The target is an acyl-CoA thioesterase-like N-terminal HotDog domain-containing protein from Acidimicrobiia.

Target sequence: MTPLEYFGASFHDDAWRLQLPTDIHGAFGGVTGGALAAASIALGRTVESGRVAAGIDIHFLRGLSTTQATVHVTTLSSGRSLTILRVEFSDASGKPTTEARVAFAAPETLRTDIEATNYDDGLLGPPSSDLSASAKPWRKPEGVEVPIIDTAHPRAARVDTSIATLVTIPWDATHDGSEGSCLAADLSVGPPVDAAIPKGNWVPHPNPDLSLRFCGPVTDDNLVAVAICREISGGLASVETEVWQEQSLVAKGISTSLLLAKS

Starting binder sequence: GFYVNEDNFRAVVRQYVEAVRSGGDEEEIEDLSNAILEFAAVAVWDSDLSAEEVLALVDFTPEELEAVREVLKS

Folding the sequences together gives this model.
Amino acid sequence: MTPLEYFGASFHDDAWRLQLPTDIHGAFGGVTGGALAAASIALGRTVESGRVAAGIDIHFLRGLSTTQATVHVTTLSSGRSLTILRVEFSDASGKPTTEARVAFAAPETLRTDIEATNYDDGLLGPPSSDLSASAKPWRKPEGVEVPIIDTAHPRAARVDTSIATLVTIPWDATHDGSEGSCLAADLSVGPPVDAAIPKGNWVPHPNPDLSLRFCGPVTDDNLVAVAICREISGGLASVETEVWQEQSLVAKGISTSLLLAKS
Amino acid sequence: GFYVNEDNFRAVVRQYVEAVRSGGDEEEIEDLSNAILEFAAVAVWDSDLSAEEVLALVDFTPEELEAVREVLKS
């Protein structure tokens, strides 16, 4: 299935309707943020089918626990080299749930021949080729349904101070395939925060945002997201993530997690 | 609306109650209490509801409800 087919997308009354499979739900019954980011890219391609996804900035305003969403895609800016779209998700009752801005670049207007002079400080990856031998499946309590675990088969391994998360993408890569990077990146955010919190001090730490910059084509359904919690200050955890397809960096991003006080 | 998966929340609370009652493994009890904290926090964060209002919406037994309240206090 293409991403749009996987998300059950249809256009009706100047808006998109999604039939989001429960397969991408987390433990709490909501659609995973990575899937919402992937859907934002896929819907943006209906406006910019000839361009490549350059980036996304997404905020998760509240959970989306139903299989239906209404999505409005609005052009904020459209130029020769770059288009910026706004993607607004609402639940069945019309309440806003997710806000995204997605960027699409026109490669025919760009210097695609220029390559970086790499300075090899600050990269988390590439992941080692033997990582899959040491990676362990995510666990769930008995009797708890976590559909995304059974769909994306996430596995994790520690790499120094980082956590590598191996993810299987449940849709086919199309175009630049950046929808896959969205899912892998979002699933990678939680584990490094868990690792950074001292034992006995654990608290819930949802990430209300994700920002990604896409920097290579995704052609495979097996991705590795390498993530680190750089800092915890004032109850905010700063996470950096890199999405790798084997030895190729395909996305970089950041997320802030909230270390929630007990209610 | 209420966005937490009620069946999953109850399943975690049931396992916590059973583990505590049977004198189960301390690491398992801690993991289950952390899951309870996460379900409660997500439900409150995702809604305009107080913790008490969230707990009233889930069909807990009296024993389960007491266990959740104790976890939230600690």
């Amino acid at each position: 299935m293409t991403p749009l087919e996987y998300f059950g997308a249809s256009f009706h009354d100047d808006a998109w309707r999604l039939q989001l499979p429960t397969d991408i739900h987390g433990a709490f019954g909501g659609v995973t943020g990575g899937a919402l980011a992937a859907a934002s890219i896929a819907l943006g391609r209906t406006v910019e089918s000839g361009r490549v996804a350059a980036g996304i900035d997404i905020h998760f305003l509240r959970g989306l626990s139903t299989t239906q969403a209404t999505v409005h895609v609005t052009t904020l800016s459209s130029g020769r080299s770059l288009t910026i779209l706004r993607v607004e998700f609402s639940d069945a009752s019309g309440k806003p749930t997710t806000e995204a801005r997605v960027a699409f670049a026109a490669p025919e207007t760009l210097r695609t021949d220029i390559e970086a002079t790499n300075y090899d400080d600050g990269l988390l990856g590439p992941p080692s080729s033997d990582l899959s031998a040491s990676a362990k499946p995510w666990r769930k309590p008995e009797g708890v349904e976590v559909p995304i675990i059974d769909t994306a088969h996430p596995r994790a391994a520690r790499v120094d101070t980082s956590i590598a998360t191996l993810v299987t993408i449940p849709w086919d890569a199309t175009h630049d395939g950046s929808e896959g990077s969205c899912l892998a990146a979002d699933l990678s955010v939680g584990p490094p925060v868990d690792a950074a919190i001292p034992k006995g001090n654990w608290v819930p730490h949802p990430n209300p945002d994700l920002s990604l910059r896409f920097c290579g084509p995704v052609t495979d359904d097996n991705l590795v997201a390498v993530a680190i919690c750089r800092e915890i200050s004032g109850g905010l955890a700063s996470v950096e993530t890199e999405v790798w397809q084997e030895q190729s960096l395909v996305a970089k991003g950041i997320s802030t997690s909230l270390l929630l006080a007990k209610s | 609306g209420f966005y937490v998966n009620e069946d999953n929340f109850r399943a975690v609370v049931r396992q916590y109650v059973e583990a505590v009652r049977s004198g189960g493994d301390e690491e398992e009890i801690e993991d289950l209490s952390n899951a309870i904290l996460e379900f409660a926090a997500v439900a409150v964060w995702d809604s305009d509801l107080s913790a008490e209002e969230v707990l009233a919406l889930v069909d807990f037994t009296p024993e389960e409800l007491e266990a959740v309240r104790e976890v939230l206090k600690s």

All structures and outcomes here are computed predictions, and none has been tested by experiment.

The first design changes the binder with E38K and S74V. E38, in helix 2, rests against target F28, W202 and P204, while terminal S74 hydrogen-bonds through its backbone to target K262. With both changes, predicted binding appears diminished. V74 keeps the bond, but K38 loses P204, so lysine may suit this nonpolar patch poorly. The starting binder remains the working design.

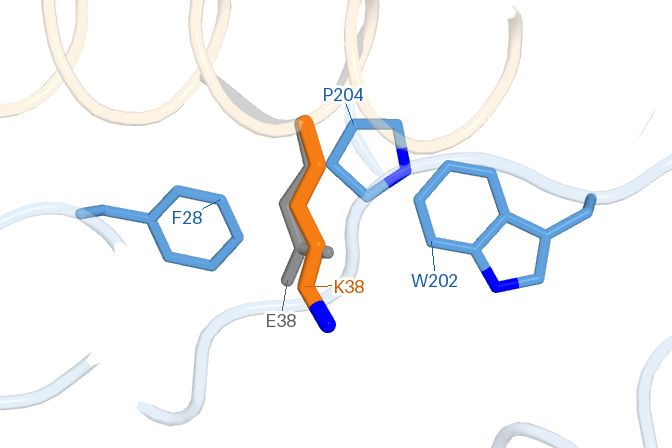
E38K beside target F28, W202 and P204, with the old side chain gray, the new one orange and target residues blue. Throughout, dashed lines are the polar contacts of just the one model drawn; the text follows the consensus of the predictions, so the two can differ.

Next come N8V and A11P in helix 1. N8 hydrogen-bonds to the backbone of target A27 and E145, and A11 grazes target G143 and V144. On this prediction, the pair would make binding far weaker. The binder can no longer be placed reliably. Valine cannot make asparagine's side-chain bonds, and proline may disrupt the helix.

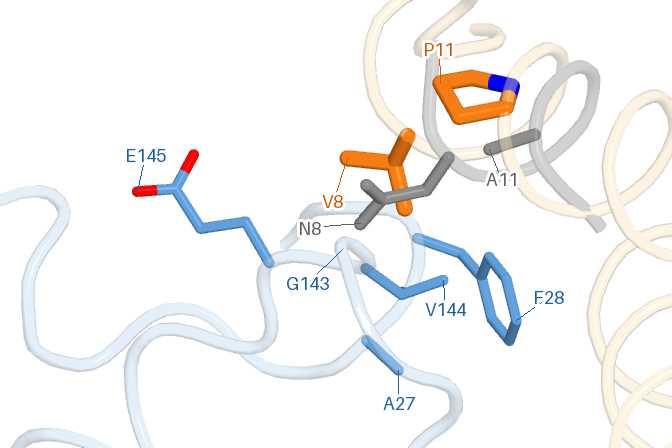
N8V and A11P near target A27, F28, G143, V144 and E145.

N34W replaces a helix 2 residue lying against target W202, and A51N alters one in helix 3 that brushes target S263. Modelled engagement of the target wanes sharply. No dependable complex emerges; tryptophan may be too bulky here, though A51N could also be responsible.

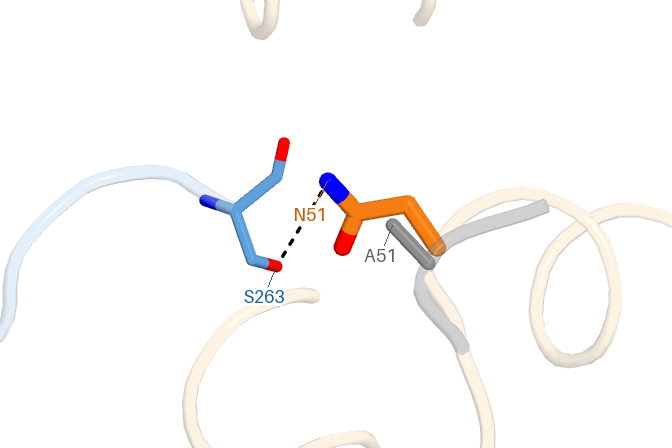
A51N beside target S263.

G1D alters the binder's first residue, which has no stable contact, while L37M replaces a helix 2 leucine touching target P204 and K262. This variant is predicted to bind better. D1 forms a salt bridge with target K95, M37 meets target W202 and P204, and binder W45 gains target L258. Either the charge pair or methionine's flexible fit could explain the gain. This becomes the working design.

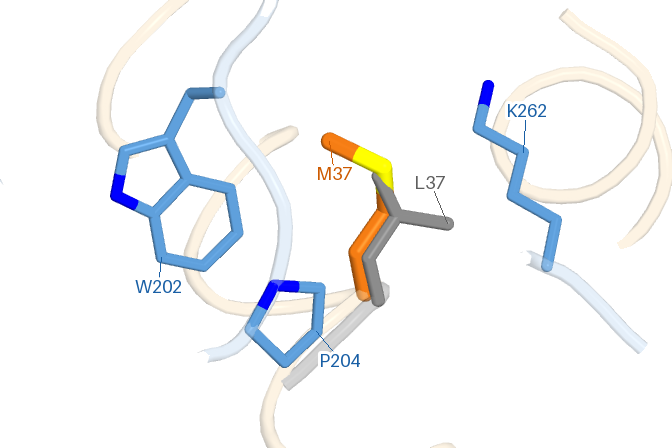
L37M among target W202, P204 and K262.

D31E and F39M both fall in helix 2, where D31 pairs with target R139 and F39 sits against target A27 and F28. In their presence, computed binding appears reduced. E31 preserves the salt bridge, but M39 loses A27 and binder N5 no longer leans on F28. A flat ring probably fills this space better.

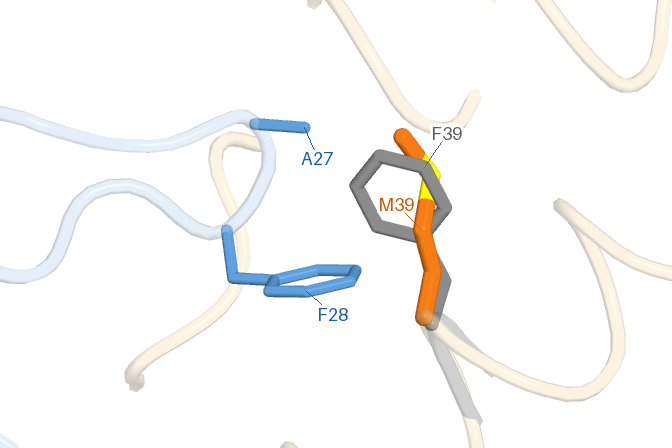
F39M beside target A27 and F28.

Now N8L is paired with Q15M. N8 bonds to the backbone of target A27 and E145, and Q15, also in helix 1, to that of target E142. The prediction is that binding would be much weaker. The model finds no convincing arrangement, plausibly because neither nonpolar replacement can supply those hydrogen bonds.

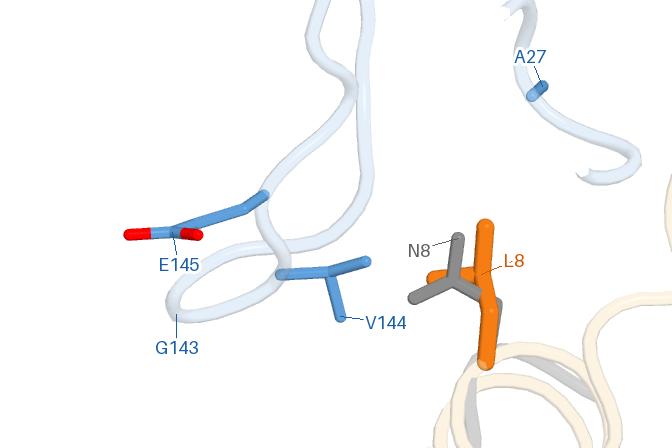
N8L near target A27, G143, V144 and E145.

F39Y adds a hydroxyl to the ring contacting target A27 and F28, and L72G removes a helix 4 side chain that skims target K262. Predicted engagement falls steeply. Y39 keeps both contacts and adds a hydrogen bond to the A27 backbone, yet binder D46 loses its bond to target R62. The hydroxyl may shift the fit, or glycine may loosen helix 4.

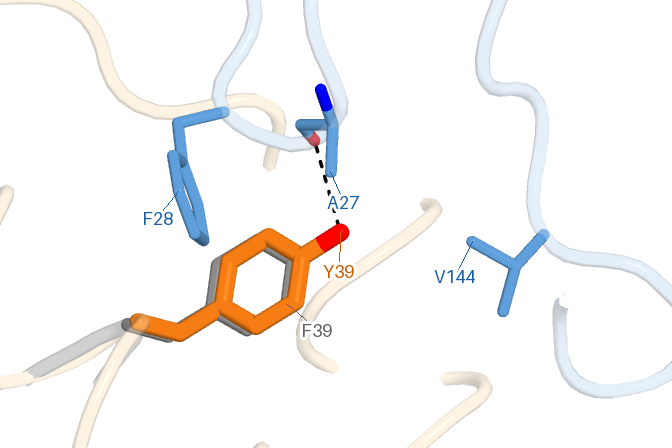
F39Y with target A27, F28 and V144.

L32E changes a helix 2 residue touching target P141, and F39H changes the neighbor of target A27 and F28. The variant is expected to bind worse. E32 loses P141 and H39 loses A27, although binder E27 gains a salt bridge with target R139. Both sites seem to prefer nonpolar side chains.

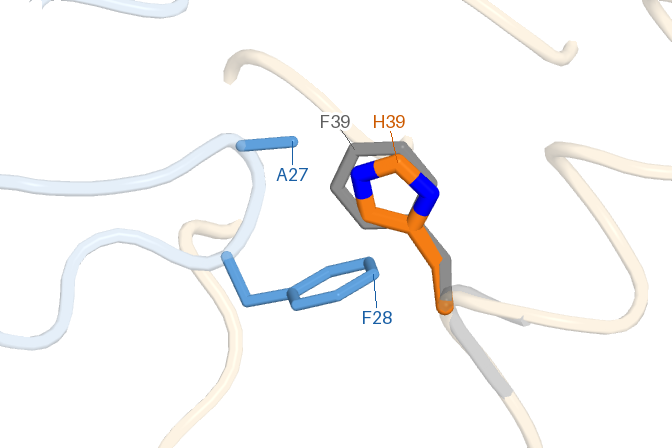
F39H beside target A27 and F28.

The next design carries A11R and E38R. A11 lightly meets target G143 and V144, while E38 lies against target F28 and W202. With these arginines, modelled binding appears diminished. Both keep the old contacts, but binder N5 no longer rests against F28. As with lysine, a long positive side chain at 38 may be unwelcome.

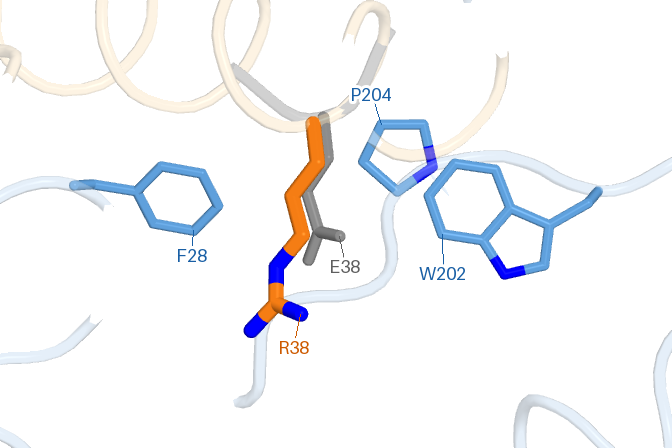
E38R near target F28, W202 and P204.

E38A shortens that same neighbor of target F28 and W202. It comes with D46N, at a helix 2 position that hydrogen-bonds to target R62 and the backbone of target G63. On this prediction, the changes would make binding stronger. A38 touches only F28 and N46 keeps the bonds, while binder D31 loses its salt bridge. Shedding charge at the interface may lower the cost of displacing water. Both changes join the working design.

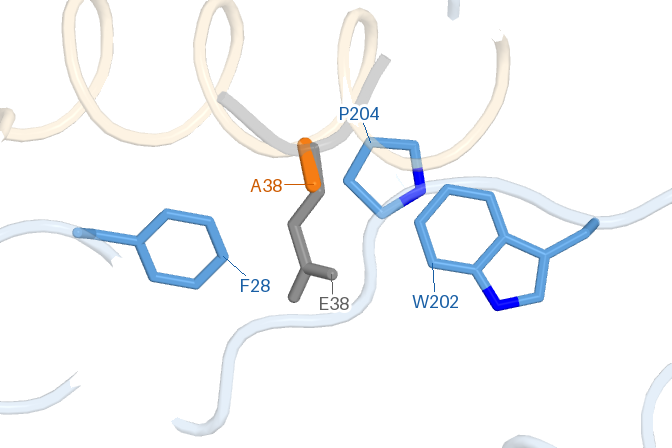
E38A with target F28, W202 and P204.

In helix 1, V12S alters a residue grazing target V144, and Q15Y replaces the hydrogen-bond donor to target E142. Computed engagement wanes. S12 still brushes V144, and Y15 lies along target E142 and G143 without the bond. That loss may matter, as may binder E28 approaching the like-charged E142, despite new salt bridges to target R139.

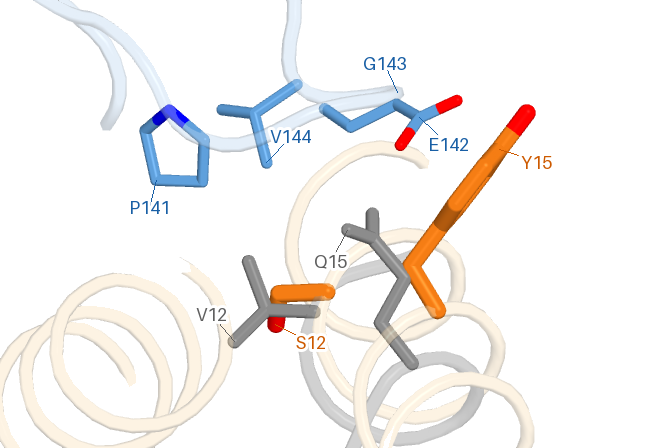
Q15Y and V12S along target P141, E142, G143 and V144.

N8D and A11D introduce acids where N8 bonds to target A27 and E145 and A11 skims target G143 and V144. This variant is predicted to bind far worse. Its placement is uncertain. Aspartate has asparagine's shape but cannot donate hydrogen bonds to backbone carbonyls, and target E145 may repel both acids.

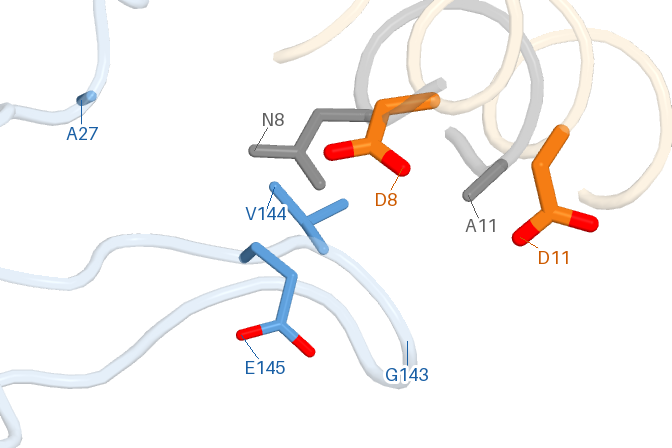
N8D and A11D near target A27, G143, V144 and E145.

A11M and L72S change binder residues in slight contact with the target, A11 at G143 and V144 and L72 at K262. In their presence, predicted binding appears essentially unaffected. M11 sits more firmly against its neighbors, and S72 grazes target K262 and S263. These positions look peripheral, and neither change is kept.

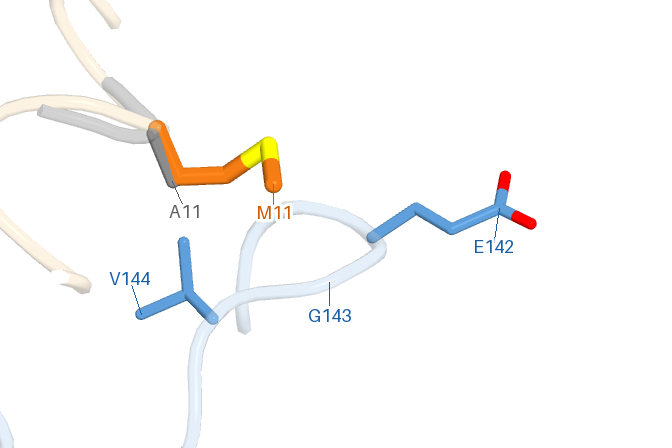
A11M beside target E142, G143 and V144.

D31Y and L32F alter adjacent helix 2 residues that now lack lasting target contacts. According to the model, they would strengthen binding. Y31 lies against target R139 and P141, F32 also meets P141, and binder E28 forms a salt bridge with R139. Aromatic faces suit proline rings and arginine's flat tip, which may explain the improvement. This is now the working design.

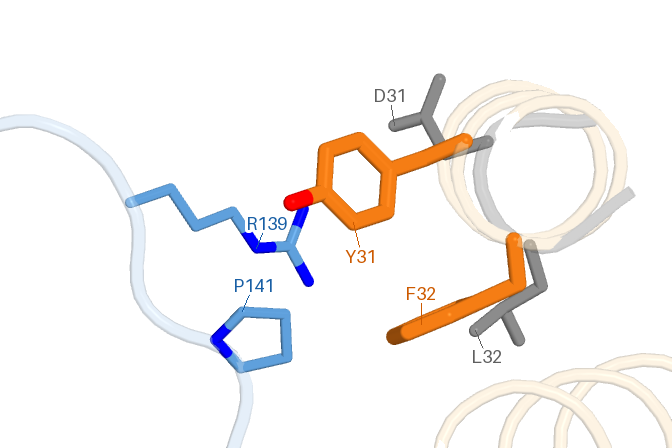
D31Y and L32F with target R139 and P141.

Q15N shortens the amide bonded to the backbone of target E142, and L72V trims the residue brushing target K262. Predicted engagement persists about unchanged. N15 retains the bond and V72 the light touch, suggesting that either amide serves at 15. The working design stays as it is.

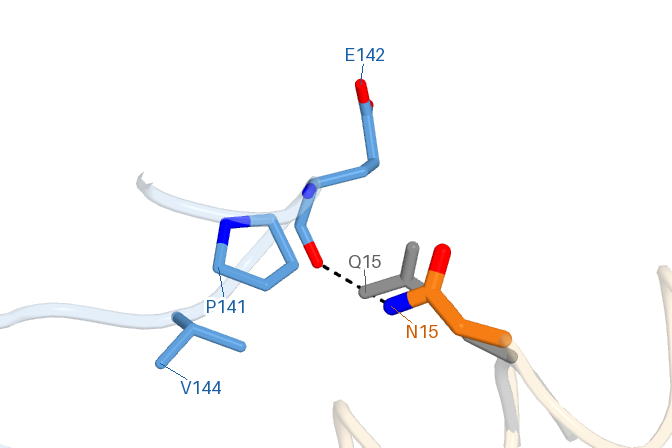
Q15N near target P141, E142 and V144.

G24A, in a binder loop, and A35L, in helix 2, enlarge residues with no regular target contact. The variant is expected to bind about as well. A24 stays clear and L35 only just reaches target P141, probably too little to matter. Neither is adopted.

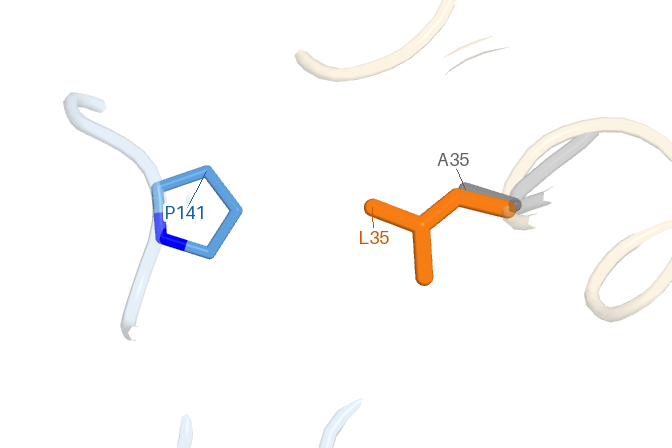
A35L beside target P141.

V42A and A43G shrink helix 2 residues, of which V42 touches target F28 and A43 has no consistent partner. With both, modelled binding appears little affected. A42 still reaches F28, so valine's extra bulk seems dispensable. The working design is retained.

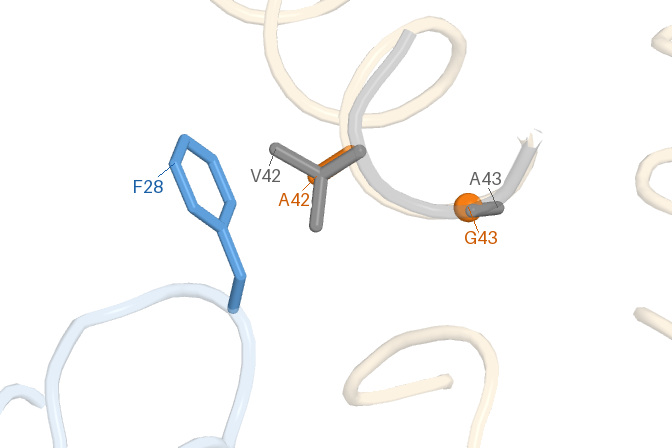
V42A and A43G near target F28.

Y31R replaces the ring against target R139 and P141, and M37G removes the side chain against target W202 and P204. On this prediction, binding would be far weaker. R31 puts a positive charge near R139, binder E28 loses its salt bridge there, and G37 loses both contacts. Repulsion and lost packing probably both contribute.

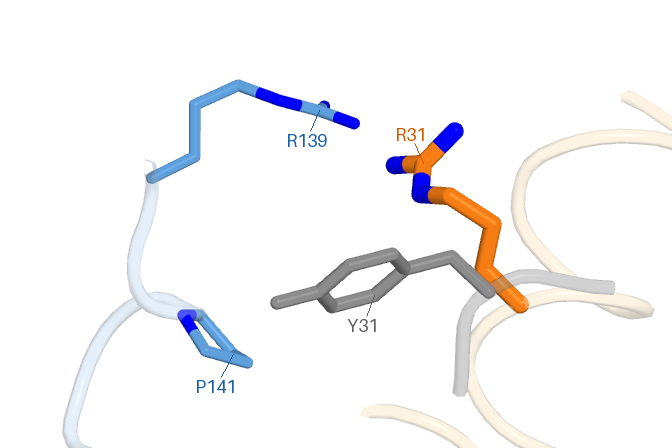
Y31R with target R139 and P141.

The best design overall carries G1D, D31Y, L32F, L37M, E38A and D46N. It is predicted to bind far better than the start, with a confidently modelled interface.

Final binder sequence: DFYVNEDNFRAVVRQYVEAVRSGGDEEEIEYFSNAIMAFAAVAVWNSDLSAEEVLALVDFTPEELEAVREVLKS

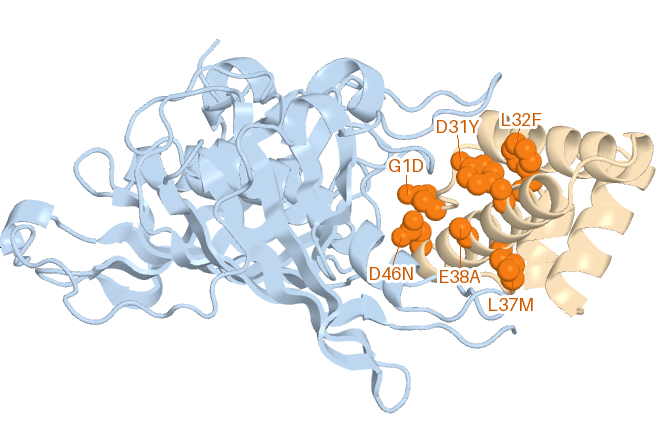
The final complex, with the target pale blue, the binder pale orange and side chains that differ from the start as orange spheres.

The predictions favor a binder that hydrogen-bonds to this target's loop backbone and covers its exposed rings, though paired changes leave individual contributions uncertain. For the bonds, they favor asparagine at binder position 8, facing target A27 and E145, an amide at 15 for target E142, and N46 for target R62 and G63. Binder Y3 and N5 add bonds to target G30 and F28.

For packing, they favor phenylalanine at 39 and small nonpolar residues at 38 and 42 around target F28, N34 and M37 by target W202, and W45 against target P208 and L258. Aromatics at 31 and 32 cover target P141, and binder E28 and D48 pair with target R139 and R62. The salt bridge from binder D1 does not persist in the final model.

Changes to avoid, on these predictions, are replacing N8 or F39, placing positive charge at 31 or 38, an acid at 32, tryptophan at 34 and glycine at 37, and giving up the hydrogen bond at 15.